Nanobody mutations against a PemK/MazF family toxin

The target is a type II toxin-antitoxin system PemK/MazF family toxin from Coriobacteriia: MTSSTPRLEQWEVWIAYVRFADNPNKGKARPVLVYNEDGDAYLCFKITSKIGDTPFKSIVLDDWKSLGLAKRSRLQLEPQYKIAKSEFGTRIGKASSELASRIEAEFRKLNGSTPS

The starting nanobody, numbered sequentially along its chain: EVQLVESGGGLVEAGGSLRLSCVASGLTFSKVHMAWFRQVPGQEREFVSHIDSDGGETYYADSVKGRFTISRDNAKNAMYLQMNELKPDDTAVYYCAAIRFRGITYREGRVEYFWGQGTQVTVSS

Folding the sequences together gives this model.
Amino acid sequence: MTSSTPRLEQWEVWIAYVRFADNPNKGKARPVLVYNEDGDAYLCFKITSKIGDTPFKSIVLDDWKSLGLAKRSRLQLEPQYKIAKSEFGTRIGKASSELASRIEAEFRKLNGSTPS
Amino acid sequence: EVQLVESGGGLVEAGGSLRLSCVASGLTFSKVHMAWFRQVPGQEREFVSHIDSDGGETYYADSVKGRFTISRDNAKNAMYLQMNELKPDDTAVYYCAAIRFRGITYREGRVEYFWGQGTQVTVSS
């Protein structure tokens, strides 16, 4: 067995271990979008294919095929997930510059760039 | 001891098909994710495809989407890659990988990779 720290860049889509908020000793490997490095970890957005009510702001990923995803999905803008560098598995895609710009704009609205 | 053994590589004309197999031993196959990577000399390994431990989700690099199909048979401890419409750019050594996500309180090797020896695929024009 060998292990290596994956090389990550902003806007990459990875299958990574996402810990459950209500039981952080457990989690599930699922797609995430890498946003920012934070020390020994990355802040990431969770990607989900579940359709339904959510209190969280999200973006529909219309170009899901180019992202390596299996089906039409949504990017959850909140909460962000802090995922250790050692918990990233497979890079399956990367967001286009157009999608990255859209995500950045929507995320800034959530973080107080917008008047409240 | 974890062993992953690839087979099915070879020489094929452009437009042709190959099916790669990977047989695993020494791990609980139904609990690992499986993937195919490929490597051309002088380049880094490139992601090709990934399949979840129960086969519920599959993921593909954009360059192979629609032409390659990943599958697994957990009863046989095997994973497959059906490669259709092969192009010279698909020429590479193809590696089987098992990916174990360890969601425990320990931080030791949370994601573990186990690699096969690789099988050569050569696509001639």

Every structure and binding outcome here comes from computation, not from experiment.

Step 1. Y59R is predicted to weaken binding greatly. In the starting design, our first reference, the binder's Tyr59 in CDR2 rests against target Ile15, Pro31, Gly68, Leu69 and Ile92. With arginine there, no reliable complex emerges. The patch is largely nonpolar, so it probably suits a flat ring better than a flexible, charged side chain.

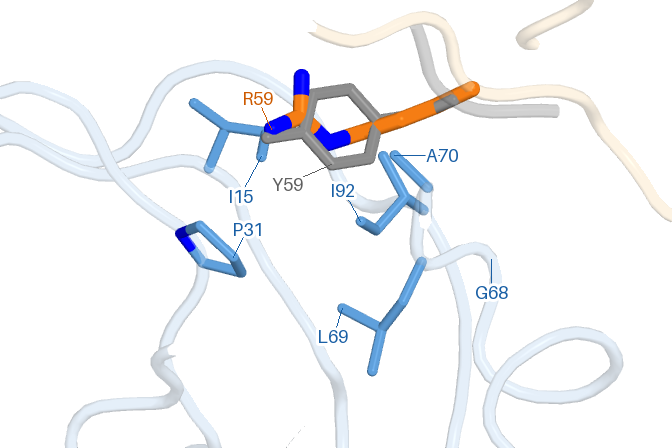
Y59R beside target Ile15, Pro31, Leu69 and Ile92, with the old side chain gray, the new one orange and target residues blue. These views use one predicted model apiece and draw its polar contacts as dashes; some don't hold up in repeat predictions, and the text doesn't count them.

Step 2. The Y59V, F114Y variant shows far poorer predicted binding, with no dependable binding mode. Valine is hydrophobic but may be too short to span the patch that Tyr59 covers. Binder Phe114, in CDR3, has no consistent target contact to lose, so position 59 is the likelier cause, though the pair doesn't isolate it.

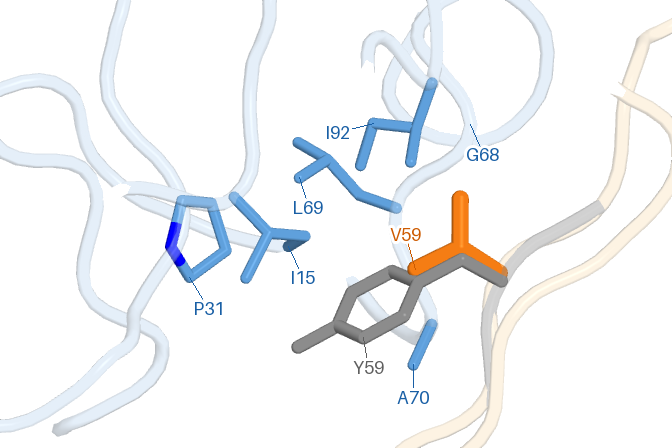
Y59V overlaid on the earlier design's pose, near target Ile15, Pro31, Leu69 and Ile92.

Step 3. F101T with V111Q on the target: probable severe impairment. Both sit in the binder's CDR3. Phe101 lies across target strand residues Ile15, Ala16, Tyr17, Ala29 and Gly89. Val111 leans on target Glu87, Phe88 and Gly89 and forms a backbone-to-backbone hydrogen bond with Ser86. The variant cannot be placed with confidence, perhaps because two nonpolar contact residues turn polar at once.

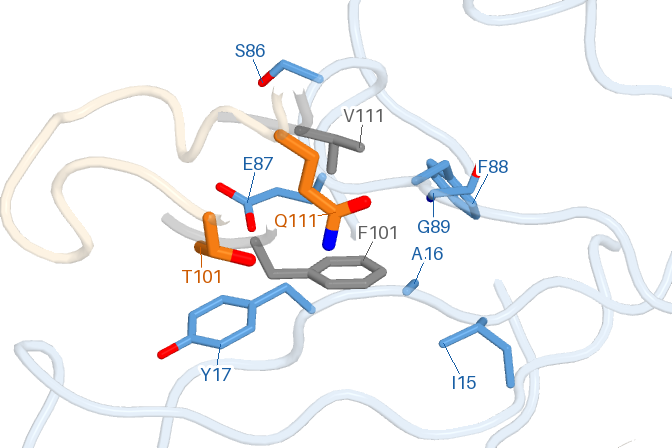
F101T and V111Q with target Ile15, Ala16, Tyr17 and Ser86 through Gly89.

Step 4. What the F101Y, V111T variant does to predicted binding, relative to the reference, is reduce it sharply. These are conservative swaps, since tyrosine keeps the ring and threonine keeps valine's branched shape, yet no credible pose results. Each introduces a hydroxyl, which is costly to bury without a hydrogen-bond partner. That could be the trouble at either position or both.

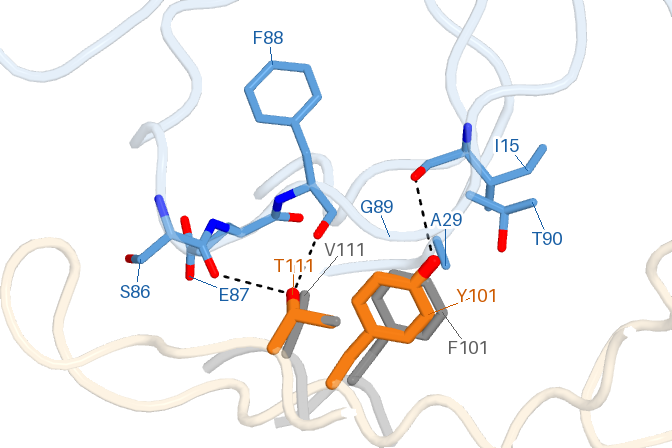
F101Y and V111T with target Ile15, Ala29 and Ser86 through Thr90.

Step 5. Engineered into the reference, Y106F and E108Y tighten predicted binding. In the binder's CDR3, Tyr106 has no lasting contact with the target, whereas Phe106 settles against target Arg19, Lys82, Ile83 and Ala84. Dropping the hydroxyl may help the ring lie on nonpolar atoms there. Position 108 makes no consistent contact before or after, but losing its charge could still matter. Both mutations carry forward into the new reference.

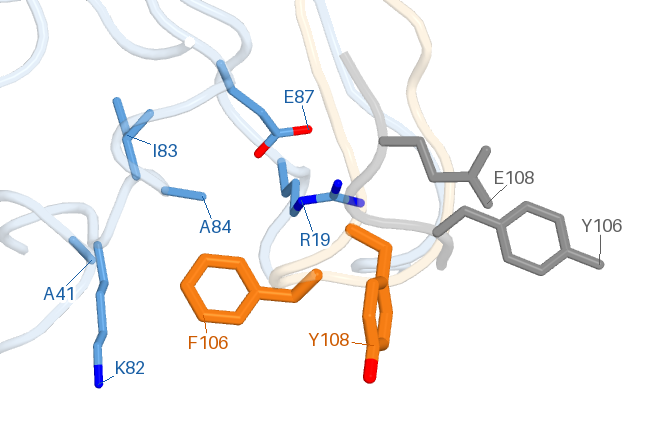
Y106F and E108Y, with the old binder overlaid on the new pose, near target Arg19, Lys82, Ile83 and Ala84.

Step 6. H33M with V111Y weakens binding in the model. In CDR1, the binder's His33 only grazes target Ile15 and Ala29, and methionine makes firmer contact with Ile15. Tyr111 keeps valine's contacts and also reaches target Ala16 and Tyr17. The pose shifts, bringing binder Tyr108 onto target Ala84 and letting the binder's Gly109 backbone hydrogen-bond to Glu87. But binder Phe101 loses target Ile15, Ala16 and Ala29. The new side chains may be crowding out an anchor worth more than the contacts they add.

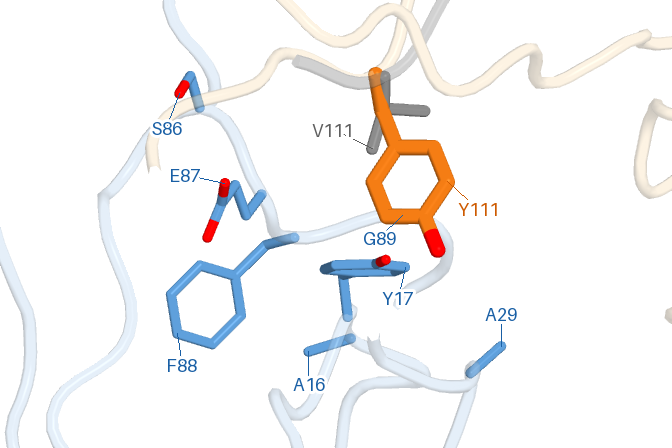
V111Y with target Ala16, Tyr17, Ala29 and Ser86 through Gly89.

Step 7. The Y59R, I104D variant shows much poorer predicted binding and no trustworthy pose. Binder Tyr59 again gives up its contact with target Ile15, Pro31 and Ile92. Ile104, in CDR3, hydrogen-bonds to target Arg19 through its backbone. An aspartate might pair with that arginine, but any such benefit fails to rescue the variant, and Y59R alone was enough for a similar loss in step 1.

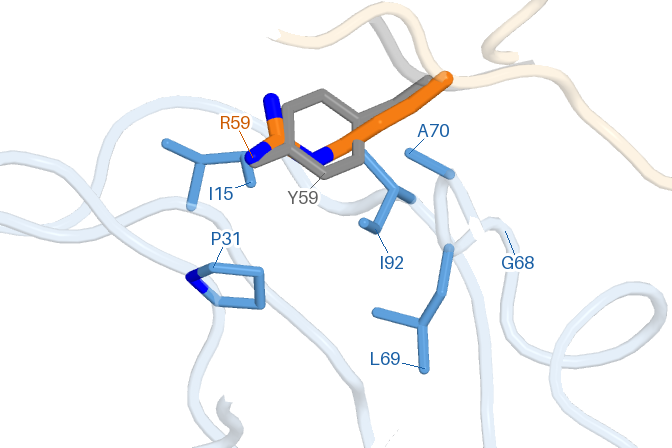
Y59R with target Ile15, Pro31, Gly68, Leu69, Ala70 and Ile92.

Step 8. G109D with V111A on the target: probable heavy impairment. The binder's Gly109 and Val111 both hydrogen-bond to target Ser86 through their backbones, and the variant has no convincing bound arrangement. Aspartate restricts the backbone more than glycine and brings negative charge near target Glu87, while alanine removes much of valine's packing surface. Either could be responsible.

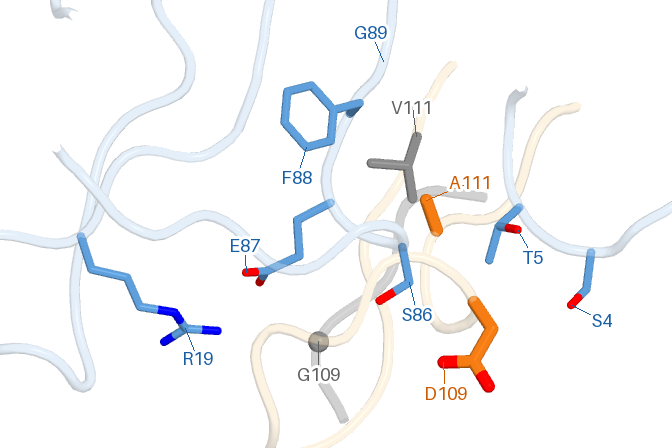
G109D and V111A overlaid on the earlier design's pose, near target Arg19 and Ser86 through Gly89.

Step 9. What the F106P, R107T variant does to predicted binding is improve it. The binder gives up Phe106's packing against target Arg19 and Lys82 through Ala84, along with Arg107's salt bridge to target Asp40. Instead, Pro106 meets target Pro24, and Thr107 just brushes Arg19. The backbones of binder Thr105, Pro106 and Tyr108 now hydrogen-bond to Arg19, replacing the bond from Ile104, and the binder's Gly109 backbone gains a bond to target Glu87. The loop appears to have reshaped around the arginine, whose guanidinium is a good donor for backbone carbonyls. The two mutations share the credit, and both join the reference.

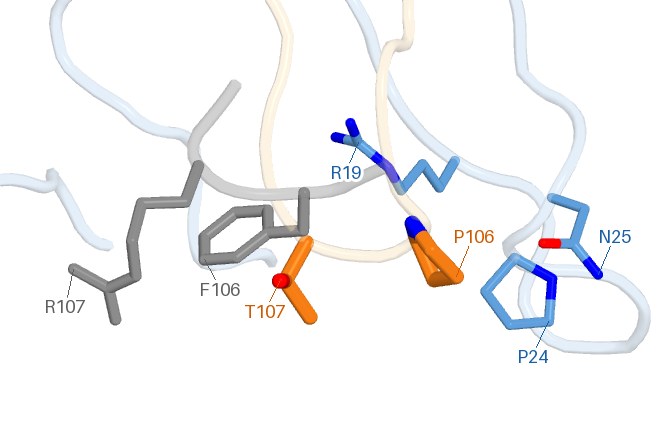
F106P and R107T, with the old binder overlaid on the new pose, near target Arg19, Pro24 and Asn25.

Step 10. Engineered into the reference, the G103P mutation is expected to tighten binding. Gly103, in the binder's CDR3, only skims target Tyr17 and Arg19, while proline sits properly against Tyr17. Proline rings pair well with aromatic side chains, and replacing a flexible glycine may also hold the loop nearer its bound shape. This variant becomes the reference.

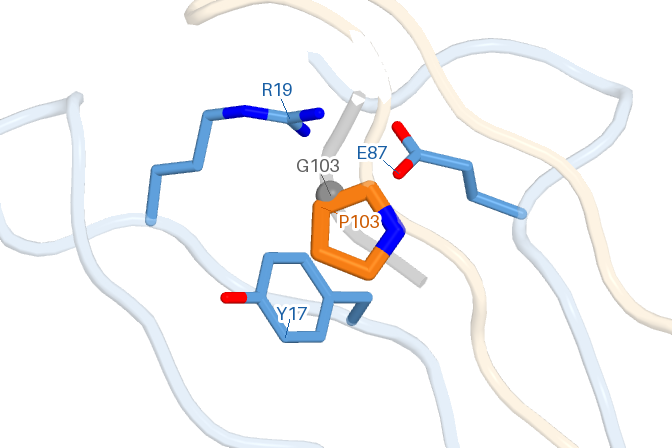
G103P with target Tyr17, Arg19 and Glu87.

Step 11. Y59R, now on the updated reference, weakens predicted binding. This time a pose survives, possibly because the revised CDR3 holds the binder in place. Arginine keeps tyrosine's contacts with target Ile15 and Ile92 but loses Pro31 and Leu69. Nearby, binder Glu57 gains contact with target Ala70, while binder His50 loses its hydrogen bond to target Thr90. Arginine seems to cover only part of the patch and to disturb its neighbors.

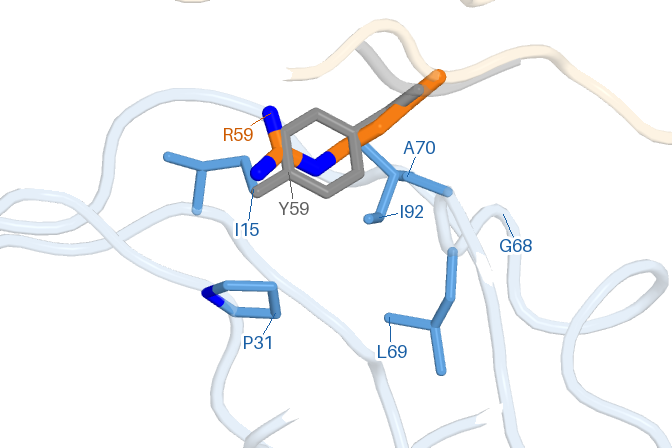
Y59R with target Ile15, Pro31, Gly68, Leu69, Ala70 and Ile92.

Step 12. The T58V, F101G variant shows drastically poorer predicted binding, and its placement is unresolved. Binder Thr58, in CDR2, makes only glancing contact with target Ala70. Glycine at 101 removes the whole ring that covers target Ile15, Ala16, Tyr17, Ala29 and Gly89, and makes the loop floppier. That is the more plausible cause, although neither mutation is tested alone.

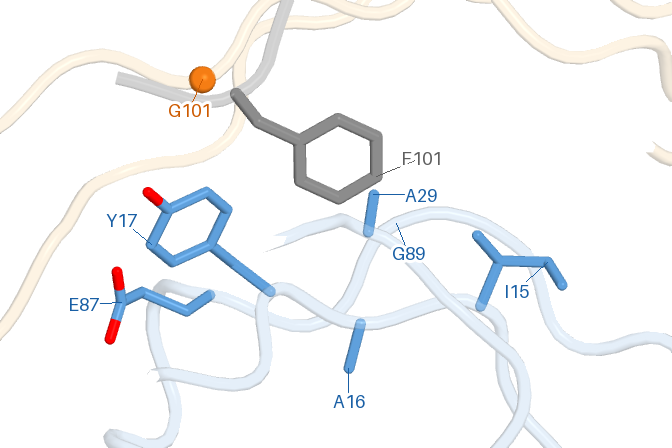
F101G overlaid on the earlier design's pose, near target Ile15, Ala16, Tyr17, Ala29 and Gly89.

Step 13. H33F with E112W on the target: probable major impairment, with no reliable pose. The binder's His33 lightly touches target Ile15 and Ala29, and its Glu112, in CDR3, has no regular target contact, so lost contacts don't explain the result. The larger rings might crowd Phe101 or alter how CDR3 folds.

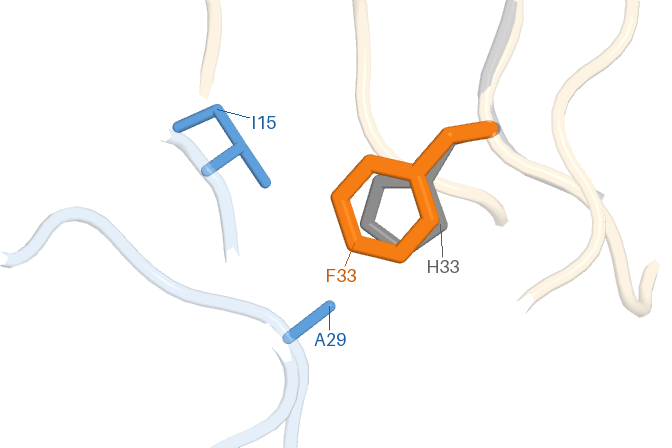
H33F overlaid on the earlier design's pose, near target Ile15 and Ala29.

Step 14. What the T107I variant does to predicted binding is essentially nothing. At binder position 107, threonine and isoleucine both merely brush target Arg19, Ala84 and Glu87. A side chain this peripheral probably buries too little for extra hydrophobicity to pay. The reference keeps threonine.

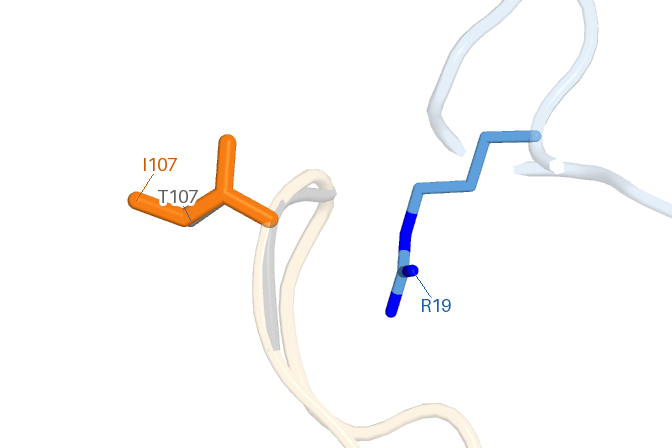
T107I beside target Arg19.

Step 15. Engineered into the reference, the Y59I mutation greatly loosens predicted binding. Binder Tyr59's contacts with target Ile15, Pro31, Leu69 and Ile92 give way to a complex that can't be modelled with confidence. With this mutation tested alone, hydrophobicity is evidently not enough. Given the valine and arginine results, the patch likely needs tyrosine's reach and flat shape.

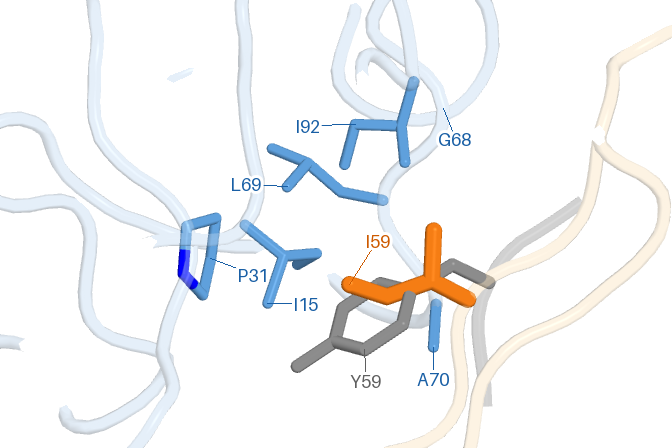
Y59I with target Ile15, Pro31, Gly68, Leu69, Ala70 and Ile92.

Step 16. P103A is predicted to weaken binding. Alanine at binder position 103 still contacts target Tyr17, so the contacts alone don't account for the drop. Since proline beats both glycine and alanine, its advantage may lie in backbone rigidity or the fuller fit of its ring. Proline stays.

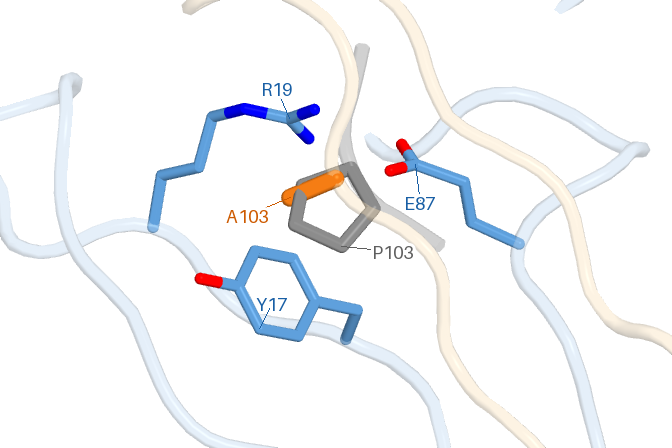
P103A with target Tyr17, Arg19 and Glu87.

The best design is the one from step 10, with far better predicted binding than the start and a confidently modelled interface. It differs from the start by G103P, Y106P, R107T and E108Y, all in CDR3.

Its sequence is: EVQLVESGGGLVEAGGSLRLSCVASGLTFSKVHMAWFRQVPGQEREFVSHIDSDGGETYYADSVKGRFTISRDNAKNAMYLQMNELKPDDTAVYYCAAIRFRPITPTYGRVEYFWGQGTQVTVSS

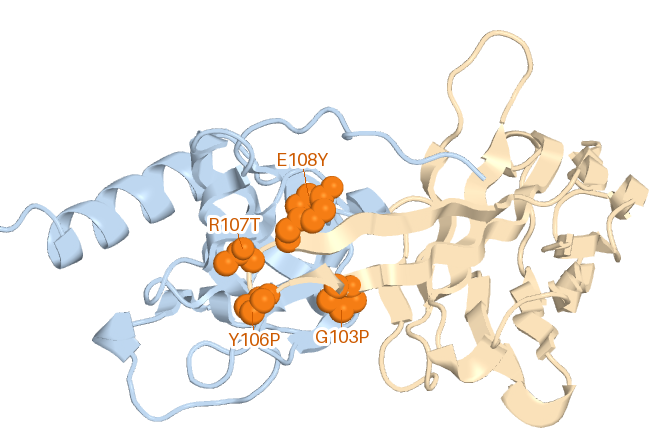
The whole final complex, with the target pale blue, the binder pale orange and side chains that differ from the start as orange spheres.

For this target, the predictions favor aromatic cover of the nonpolar surface around Ile15. Binder Tyr59 takes the side toward target Pro31, Leu69 and Ile92, and binder Phe101 the side toward Ala16, Tyr17, Ala29 and Gly89. Tyr59 has the firmer evidence, since Phe101 is only ever mutated alongside another residue. Binder Phe47 and His50 add contacts around target Thr90, and the binder's framework Lys65 hydrogen-bonds to the backbone of target Lys65 and Leu69, though none of these is varied.

They also favor a CDR3 shaped for backbone hydrogen bonding. That means proline at 103 against target Tyr17, and a Pro106-containing turn that offers the backbones of 105, 106 and 108 to target Arg19. Binder Gly109, Val111 and Tyr113 then hydrogen-bond along target Ser86 through Gly89, with a compact nonpolar valine apparently suiting 111. Position 107 accepts threonine or isoleucine.

The predictions argue against arginine or branched aliphatic residues at 59, and against giving up proline at 103. On the weaker evidence of paired mutations, they also disfavor smaller or more polar residues at 101 and 111, aspartate at 109, and added bulk at 33, 111 or 112.